Engineer: What is the target, and where does the binder sit on it?

Analyst: It is an ABM domain-containing protein. Our antibody Fv covers a largely helical site, with some strand and loop residues. Nothing here is measured in a lab: structures and outcomes alike are computed predictions.

Engineer: Numbering runs sequentially along each chain. Binder residues are marked heavy or light, and all others are the target's.

Target: MAFPVSATFKPAPDGTVFIVNVIHAHPGRQEDAFQAIQDVVHYVARTKPGFLWSNLAKSTDGKTVVNIEAISGAGKVDEFFSDPVFLEKFRKLDAVSTSEFHTYQVDDLVLPGLPAA

Starting design: VH: QVHLVQSGSELKKPGASVKVSCKASGYDLFYREMKWVRQAPGQGLEWMGWIMARFSNQAYAQGFTGRFVFSLDTSVDTAFLEISSLKTEDTGIYYCATFTWEVNPELDTSTITGMVWGRGTLVTVSS VL: QSVLTQPPSASGTPGQSVNISCSGSSSDIGDRDVYWYQQLPGTAPKLLIYRDDKRTSGVPDRFSGSKSDTSASLAISGLRSEDEADYYCATSPNFGSGGLFGGGTKLTVL

Predicted structure:
């Protein structure tokens, strides 16, 4: 799936949490890291009712992968962090990369031709 | 099988500090979240917050931001709750807890089956 | 300031049904998963219901949960004397929040 470049998104539900996981692949392991995080995200999409979407991208320099993800309601995801299937998939990611995980509130969205808020 | 063993009861004076431990067995604590709960004598339950080493630092409930610190020592699979500048209203039982799960390898899914709790650590703060 | 409100007590006779209510704001209930805990005297709590209406392992189907935007309910049918306990509704901690417990409901089985 290509990264979206148009204003076709629906407004996010109230309480939407945005997650960015920046994954620094071990040297030569970008594809392995991509497949590992892809397995995590597909599991979340299939099993977790708060999942809205994810955009997974490989850096063009071969060094990183990023997962940009939207989840409805922060409380609806609190059990992820004790789910053993989720955790084992994440352990496999950790075998080929290091990563940092942050949650975000989107404060601004800038697109071509959109009116100022 | 997941099993949480908490440290024994503590008697402290106001202004002192206490460190409650919660040793986990059957899990790799680096990849486990740990929840903390307080219950004052004769009172209801209060979430204190949680800690997860891999994915986030910690989140504390309102009223527990400051004197209450969660930490982990993953080399001995032990979670800690440290309370500084103890007050008499800190008297209560302190529990550690985490969800329990059943894995279905055919479906590549899991479901919550319950929650494992430590037995609780009584902290008494009196002058 | 976030609060989950429960009646302080409830009662019933063996064989009857009881509902224990839990009310709060839409951001505390509707937007969150609601959990129900049972606490027998002198023991650690036991998780009965997770994700609003799902029973944990070994919990009989006479315990059921339901939720609307600003309220949740634990229903107990076929009351037995061993159901006499304190019952708490709760939300779990999340990013930026430590979670909530309701004040608890003491259930007496007469």
């Amino acid at each position: 799936m290509a990264f979206p470049v148009s204003a076709t998104f629906k407004p996010a539900p109230d309480g939407t949490v945005f997650i960015v996981n920046v994954i620094h692949a071990h040297p030569g392991r970008q594809e392995d890291a991509f497949q590992a995080i892809q397995d995590v995200v597909h599991y979340v999409a299939r099993t977790k009712p708060g999942f809205l979407w994810s955009n997974l991208a490989k850096s063009t320099d071969g060094k990183t992968v990023v997962n940009i993800e939207a989840i409805s309601g922060a409380g609806k995801v609190d059990e992820f962090f004790s789910d053993p299937v989720f955790l084992e998939k994440f352990r496999k990611l950790d075998a080929v990369s290091t990563s940092e995980f942050h949650t975000y509130q989107v404060d601004d969205l800038v697109l071509p031709g959109l009116p100022a808020a | 099988q997941v099993h949480l063993v908490q440290s024994g009861s503590e008697l402290k004076k106001p202004g002192a500090s206490v460190k409650v431990s919660c040793k986990a067995s059957g899990y790799d604590l680096f990849y486990r979240e740990m929840k903390w709960v307080r219950q004052a004598p004769g009172q209801g339950l209060e979430w204190m917050g949680w800690i997860m080493a891999r994915f986030s630092n910690q989140a504390y409930a309102q009223g527990f931001t400051g004197r209450f610190v969660f930490s982990l020592d993953t080399s001995v699979d032990t979670a800690f709750l440290e309370i500084s500048s103890l007050k008499t209203e800190d008297t209560g039982i302190y529990y550690c807890a985490t969800f329990t799960w059943e894995v279905n390898p055919e479906l590549d899914t899991s479901t919550i089956t319950g929650m494992v709790w430590g037995r609780g650590t009584l902290v008494t703060v009196s002058s | 300031q976030s609060v989950l409100t429960q009646p302080p007590s409830a009662s019933g006779t063996p064989g009857q049904s009881v509902n224990i209510s839990c009310s709060g704001s839409s951001s505390d209930i509707g937007d969150r998963d609601v959990y129900w805990y049972q606490q027998l005297p002198g023991t650690a709590p036991k998780l009965l219901i997770y994700r609003d209406d799902k029973r944990t392992s070994g919990v009989p189907d006479r315990f059921s949960g339901s939720k609307s935007d600003t309220s949740a309910s634990l229903a107990i049918s076929g009351l037995r004397s061993e159901d006499e306990a304190d019952y708490y509704c709760a939300t779990s901690p999340n990013f930026g929040s430590g979670g909530l417990f309701g004040g608890g409901t003491k259930l007496t089985v007469l």

The opening candidate swaps heavy Tyr31 to His, heavy Val103 to Glu and heavy Leu107 to Ser. How well does it bind?

Analyst: Probably less well than its parent, the best design so far, which only an improvement replaces. Heavy His31 keeps Arg91 but loses the tyrosine's packing and hydrogen bond with Asp94. Heavy Glu103 loses Val85, while heavy 107 still just grazes Arg46. No single swap can be blamed.

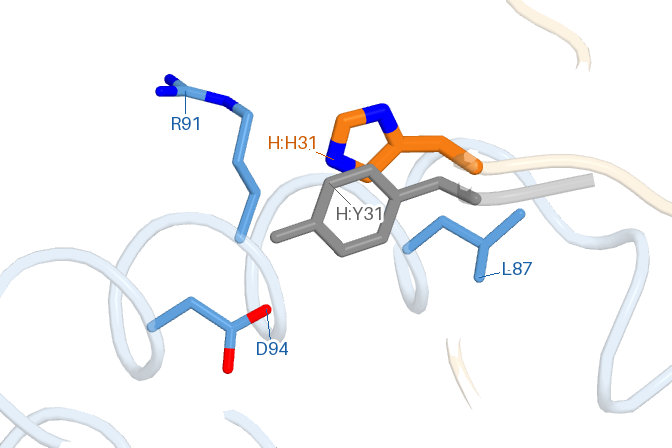
Heavy Tyr31 to His, old side chain gray and new orange, with target Leu87, Arg91 and Asp94 in blue. Here and below, any dashes link polar atoms that lie close in one sampled model; the text goes by what most predictions agree on, which may be fewer bonds.

Engineer: Does light Phe95 to Asp retain, exceed or fall short of the parent's binding?

Analyst: It is predicted to retain it. This CDR-L3 residue gives up Phe81, Phe101 and Thr103 for Ala74. The contacts don't explain why losing aromatic packing is tolerated.

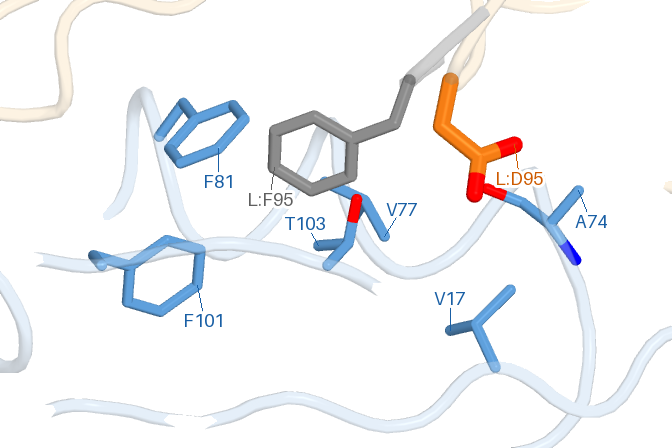
Light Phe95 to Asp, with target Ala74, Phe81, Phe101 and Thr103.

Engineer: Does light Asp31 to Glu improve binding?

Analyst: No, predicted binding is on a par. Either acid in CDR-L1 only brushes Lys76, though light Asp33 gains a salt bridge to it.

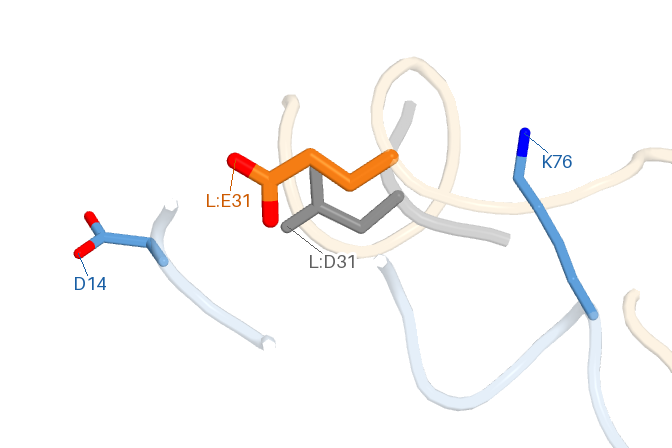
Light Asp31 to Glu, with target Asp14 and Lys76.

Engineer: Is binding impaired by light Asp33 to Tyr?

Analyst: Not at all; it is predicted to be enhanced, so this becomes the parent. Both residues lie against Lys76, and light Asn94 now meets Asp78. Removing a negative charge near Asp78 and Glu79 may help, while a ring can still rest against the lysine.

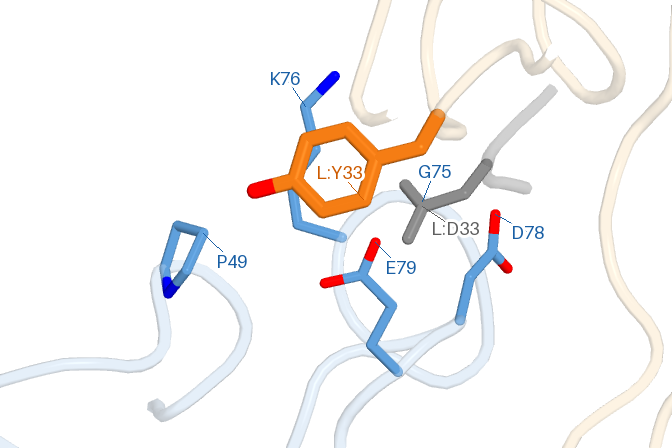
Light Asp33 to Tyr, with target Lys76, Asp78 and Glu79.

Engineer: Do heavy Ile112 to Lys, light Tyr33 to Asp and light Tyr35 to Asp bring stronger binding?

Analyst: No, modelled binding weakens. Heavy 112 trades packing against Glu79 for a salt bridge, but light 35 loses its hydrogen bond to that residue. Light Asp33 pairs with Lys76 yet sits near Asp78 and Glu79, so repulsion may contribute.

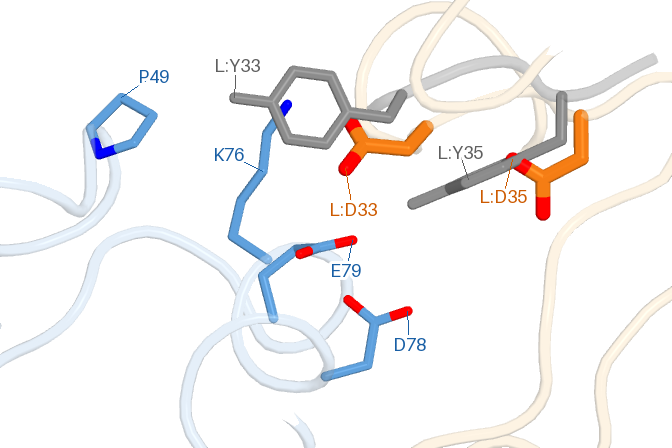
Light Tyr33 to Asp and light Tyr35 to Asp, with target Lys76, Asp78 and Glu79.

Engineer: Are heavy Glu33 to His, heavy Arg54 to Phe and light Tyr33 to Asn expected to increase affinity?

Analyst: No, a decrease is expected. Heavy 33 still touches Ser82, and light 33 keeps Lys76. In CDR-H2, heavy Phe54 lies against Leu87, Phe90 and Arg91, without arginine's salt bridge to Asp94 or hydrogen bond to Ser99. Heavy Tyr31 also loses Asp94. These polar losses are plausible causes.

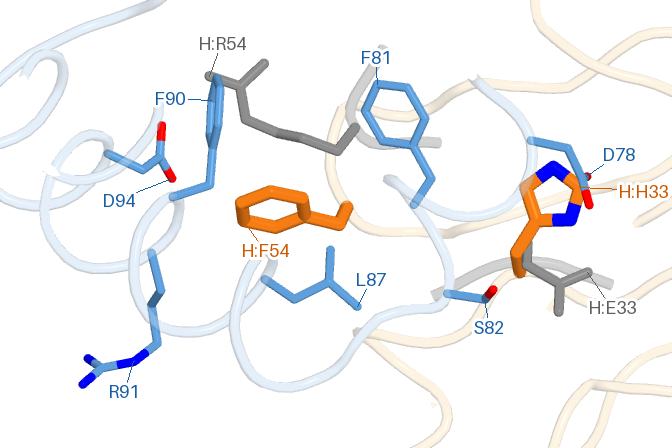
Heavy Arg54 to Phe and heavy Glu33 to His, with target Ser82, Phe90, Arg91 and Asp94.

Engineer: After heavy Asp28 to Glu, light Asp31 to Leu and light Phe95 to Tyr, how well does it bind?

Analyst: Probably about as well as before. Heavy Glu28 keeps the Arg91 salt bridge, light Leu31 reaches Gly15, and light Tyr95 adds a hydrogen bond to the Phe101 backbone, with no evident net benefit.

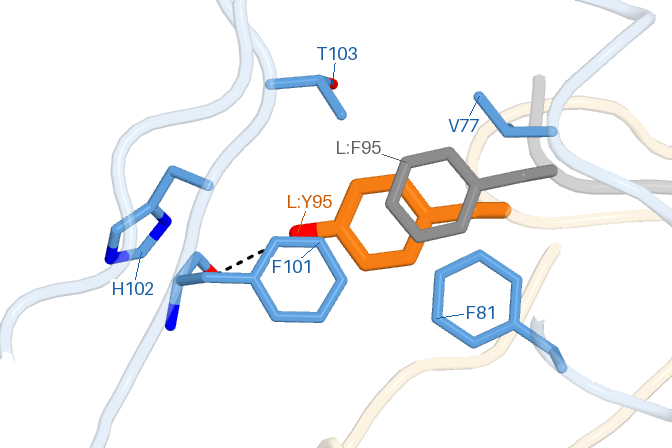
Light Phe95 to Tyr, with target Phe81, Phe101 and Thr103.

Engineer: Does heavy Phe99 to Leu match, beat or trail the parent?

Analyst: It matches it in the prediction. The CDR-H3 ring only skims Glu79 and Ser82, and leucine skims Glu79, so there seems little to lose.

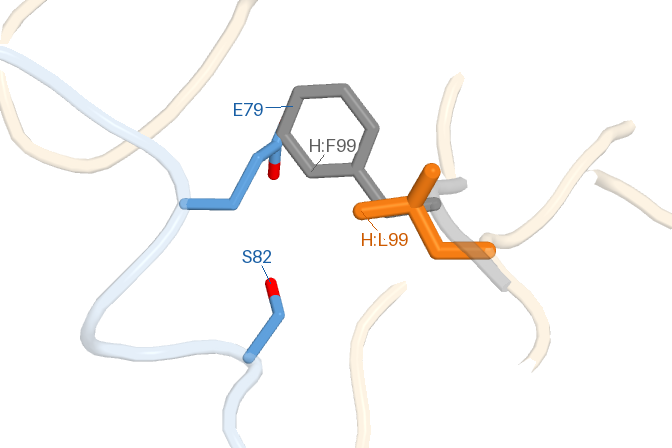
Heavy Phe99 to Leu, with target Glu79 and Ser82.

Engineer: Compared with the parent, does heavy Trp101 to Phe improve binding?

Analyst: No, computed binding is level. The smaller ring still covers Ser82, Asp83 and Pro84, which apparently suffices.

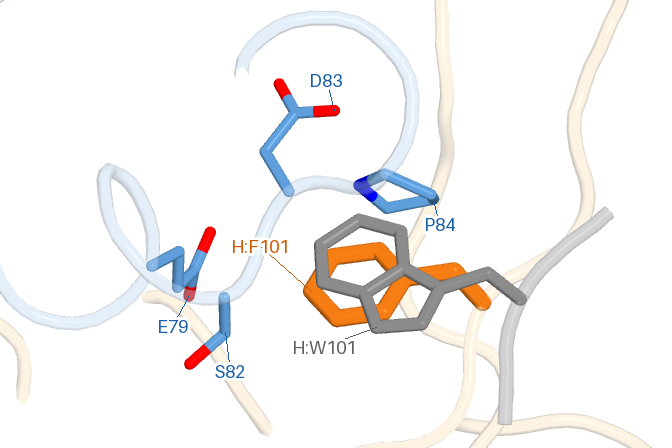
Heavy Trp101 to Phe, with target Ser82, Asp83 and Pro84.

Engineer: Does heavy Phe30 to Tyr impair binding?

Analyst: No, it is predicted to be preserved. Neither ring at this CDR-H1 position makes lasting contact with the target.

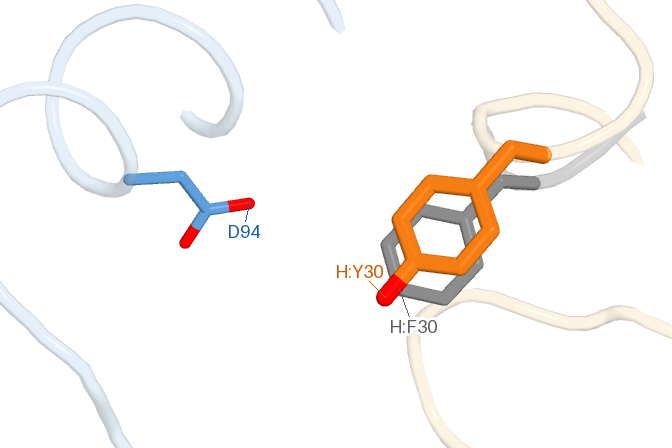
Heavy Phe30 to Tyr, with target Asp94.

Engineer: Do heavy Arg54 to Phe, heavy Ile112 to Leu and heavy Met115 to Glu strengthen binding?

Analyst: No, predicted binding weakens. Heavy 112 stays against Glu79, and heavy 115 stays off the interface. Heavy 54 again loses Asp94 and Ser99, while heavy Tyr31 loses Asp94 and heavy Asp28 its Arg91 bridge. That points to the arginine, though it is never swapped alone.

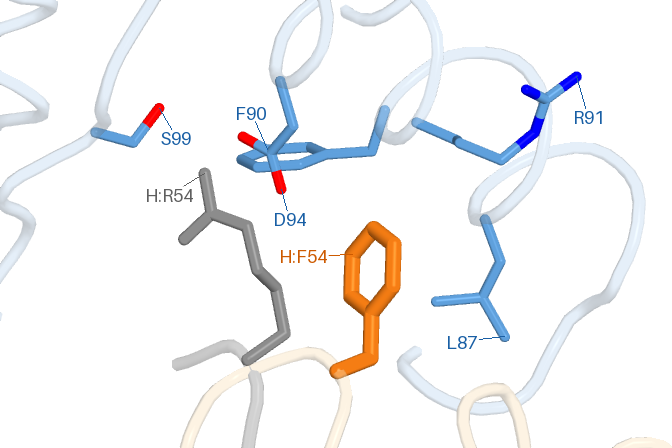
Heavy Arg54 to Phe, with target Phe90, Arg91, Asp94 and Ser99.

Engineer: Is heavy Phe99 to Arg expected to raise affinity?

Analyst: No change is expected. A glancing contact becomes a salt bridge with Glu79, perhaps offset by the cost of stripping water from the charges.

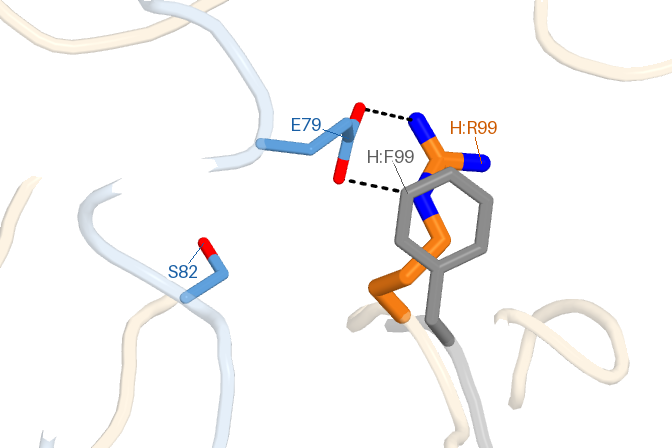
Heavy Phe99 to Arg, with target Glu79 and Ser82.

Engineer: How well does it bind with heavy Asp28 to Glu alone?

Analyst: Probably as well as the parent. Both acids pair with Arg91, so length seems unimportant here.

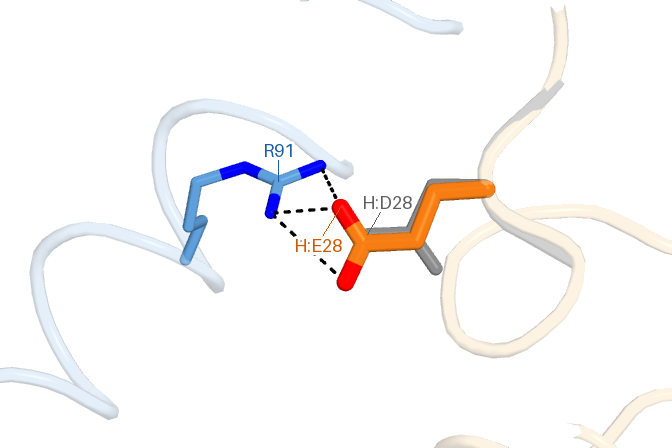
Heavy Asp28 to Glu, with target Arg91.

Engineer: Does light Asn94 to Tyr exceed, retain or fall short of the parent's binding?

Analyst: It is modelled to retain it. Tyrosine gives up a hydrogen bond to Asp78 but still touches it and adds Ala74 and Gly75, possibly an even trade.

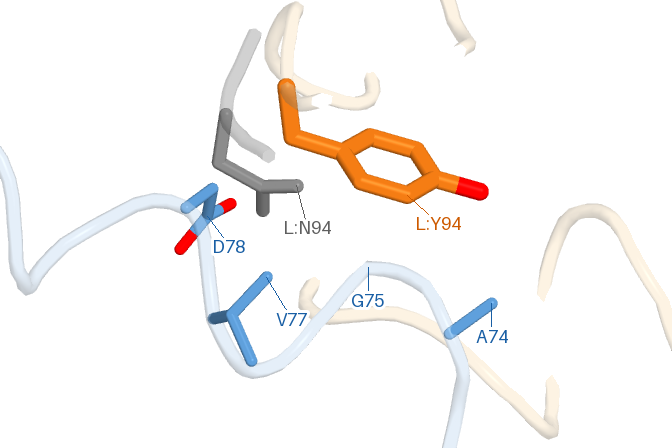
Light Asn94 to Tyr, with target Ala74, Gly75 and Asp78.

Engineer: Is binding improved by light Tyr33 to Phe?

Analyst: No, it is predicted to be comparable. Phenylalanine keeps Lys76 and adds Pro49 and Glu79, suggesting the hydroxyl is dispensable. The parent keeps tyrosine.

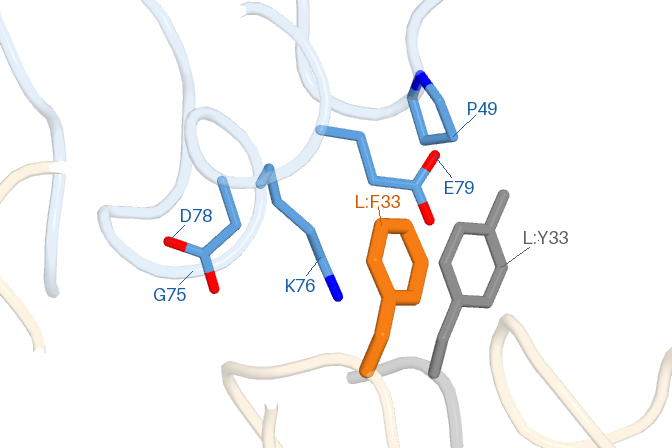
Light Tyr33 to Phe, with target Pro49, Lys76 and Glu79.

Engineer: Is binding impaired by heavy Tyr31 to Gln, heavy Arg54 to Asn and light Tyr33 to His?

Analyst: Yes, it is predicted to suffer. Light His33 keeps Lys76, but both heavy positions lose their hold on the target, including Asp94. That seems the likelier cause.

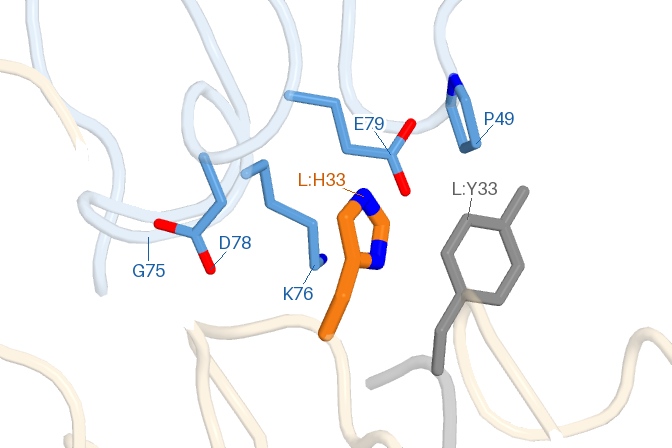
Light Tyr33 to His, with target Pro49 and Lys76.

Engineer: Do light Asp31 to Ser, light Arg32 to Asp and light Asn94 to Gly bring stronger binding?

Analyst: Yes, stronger binding is predicted, and all three are kept. Light 32 switches its salt bridge from Asp78 to Lys76, light Gly94 releases Asp78, and light 31 stays peripheral. Heavy Glu33 now meets Asp78 and forms a backbone hydrogen bond with Phe81. The smaller side chains may let the interface settle differently, but the credit belongs to the set.

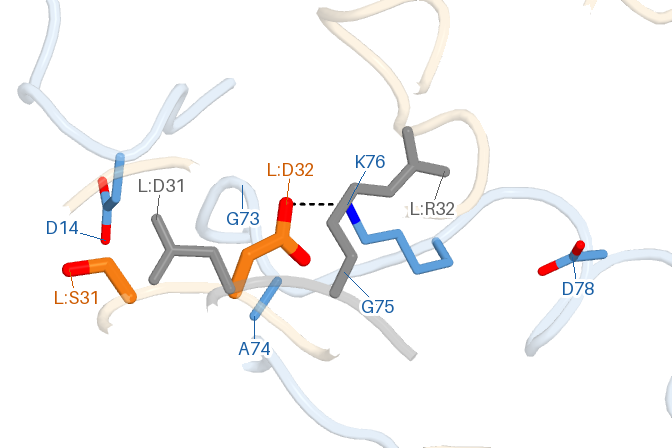
Light Arg32 to Asp and light Asp31 to Ser, with target Ala74, Lys76 and Asp78.

Engineer: Which design is best overall?

Analyst: That last one, carrying light Ser31, light Asp32, light Tyr33 and light Gly94. It is predicted to bind far better than the start, with a confidently modelled interface.

Final design: VH: QVHLVQSGSELKKPGASVKVSCKASGYDLFYREMKWVRQAPGQGLEWMGWIMARFSNQAYAQGFTGRFVFSLDTSVDTAFLEISSLKTEDTGIYYCATFTWEVNPELDTSTITGMVWGRGTLVTVSS VL: QSVLTQPPSASGTPGQSVNISCSGSSSDIGSDYVYWYQQLPGTAPKLLIYRDDKRTSGVPDRFSGSKSDTSASLAISGLRSEDEADYYCATSPGFGSGGLFGGGTKLTVL

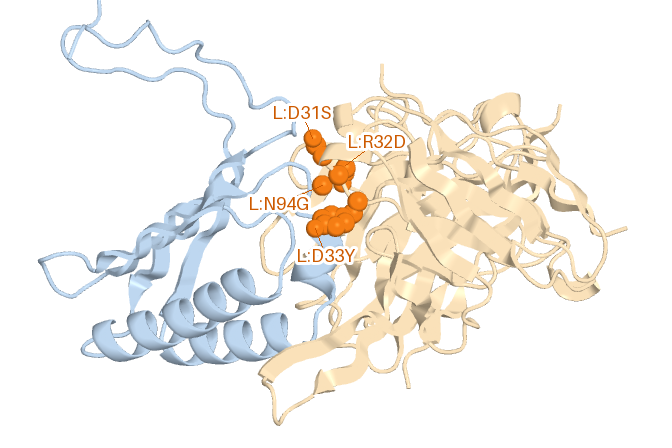
The final complex, target pale blue and binder pale orange, with side chains that differ from the start as orange spheres.

Engineer: What does this target want from a binder?

Analyst: The predictions favor heavy Tyr31 and heavy Arg54 holding Asp94, an acid at heavy 28 facing Arg91, and a ring at heavy 101 over Ser82 to Pro84. Heavy Trp50, heavy Met52 and heavy Phe55 surround Phe81, and heavy Asp108 pairs with Arg46 and Lys89, though these four go untested. Light Phe95 ends up in a hydrophobic patch, despite tolerating aspartate earlier.

They also favor an uncharged aromatic at light 33, and an acid at light 32 for Lys76 together with small residues at light 31 and 94. They argue against combinations that abandon Asp94 or put acids at light 33 and 35, near Asp78 and Glu79.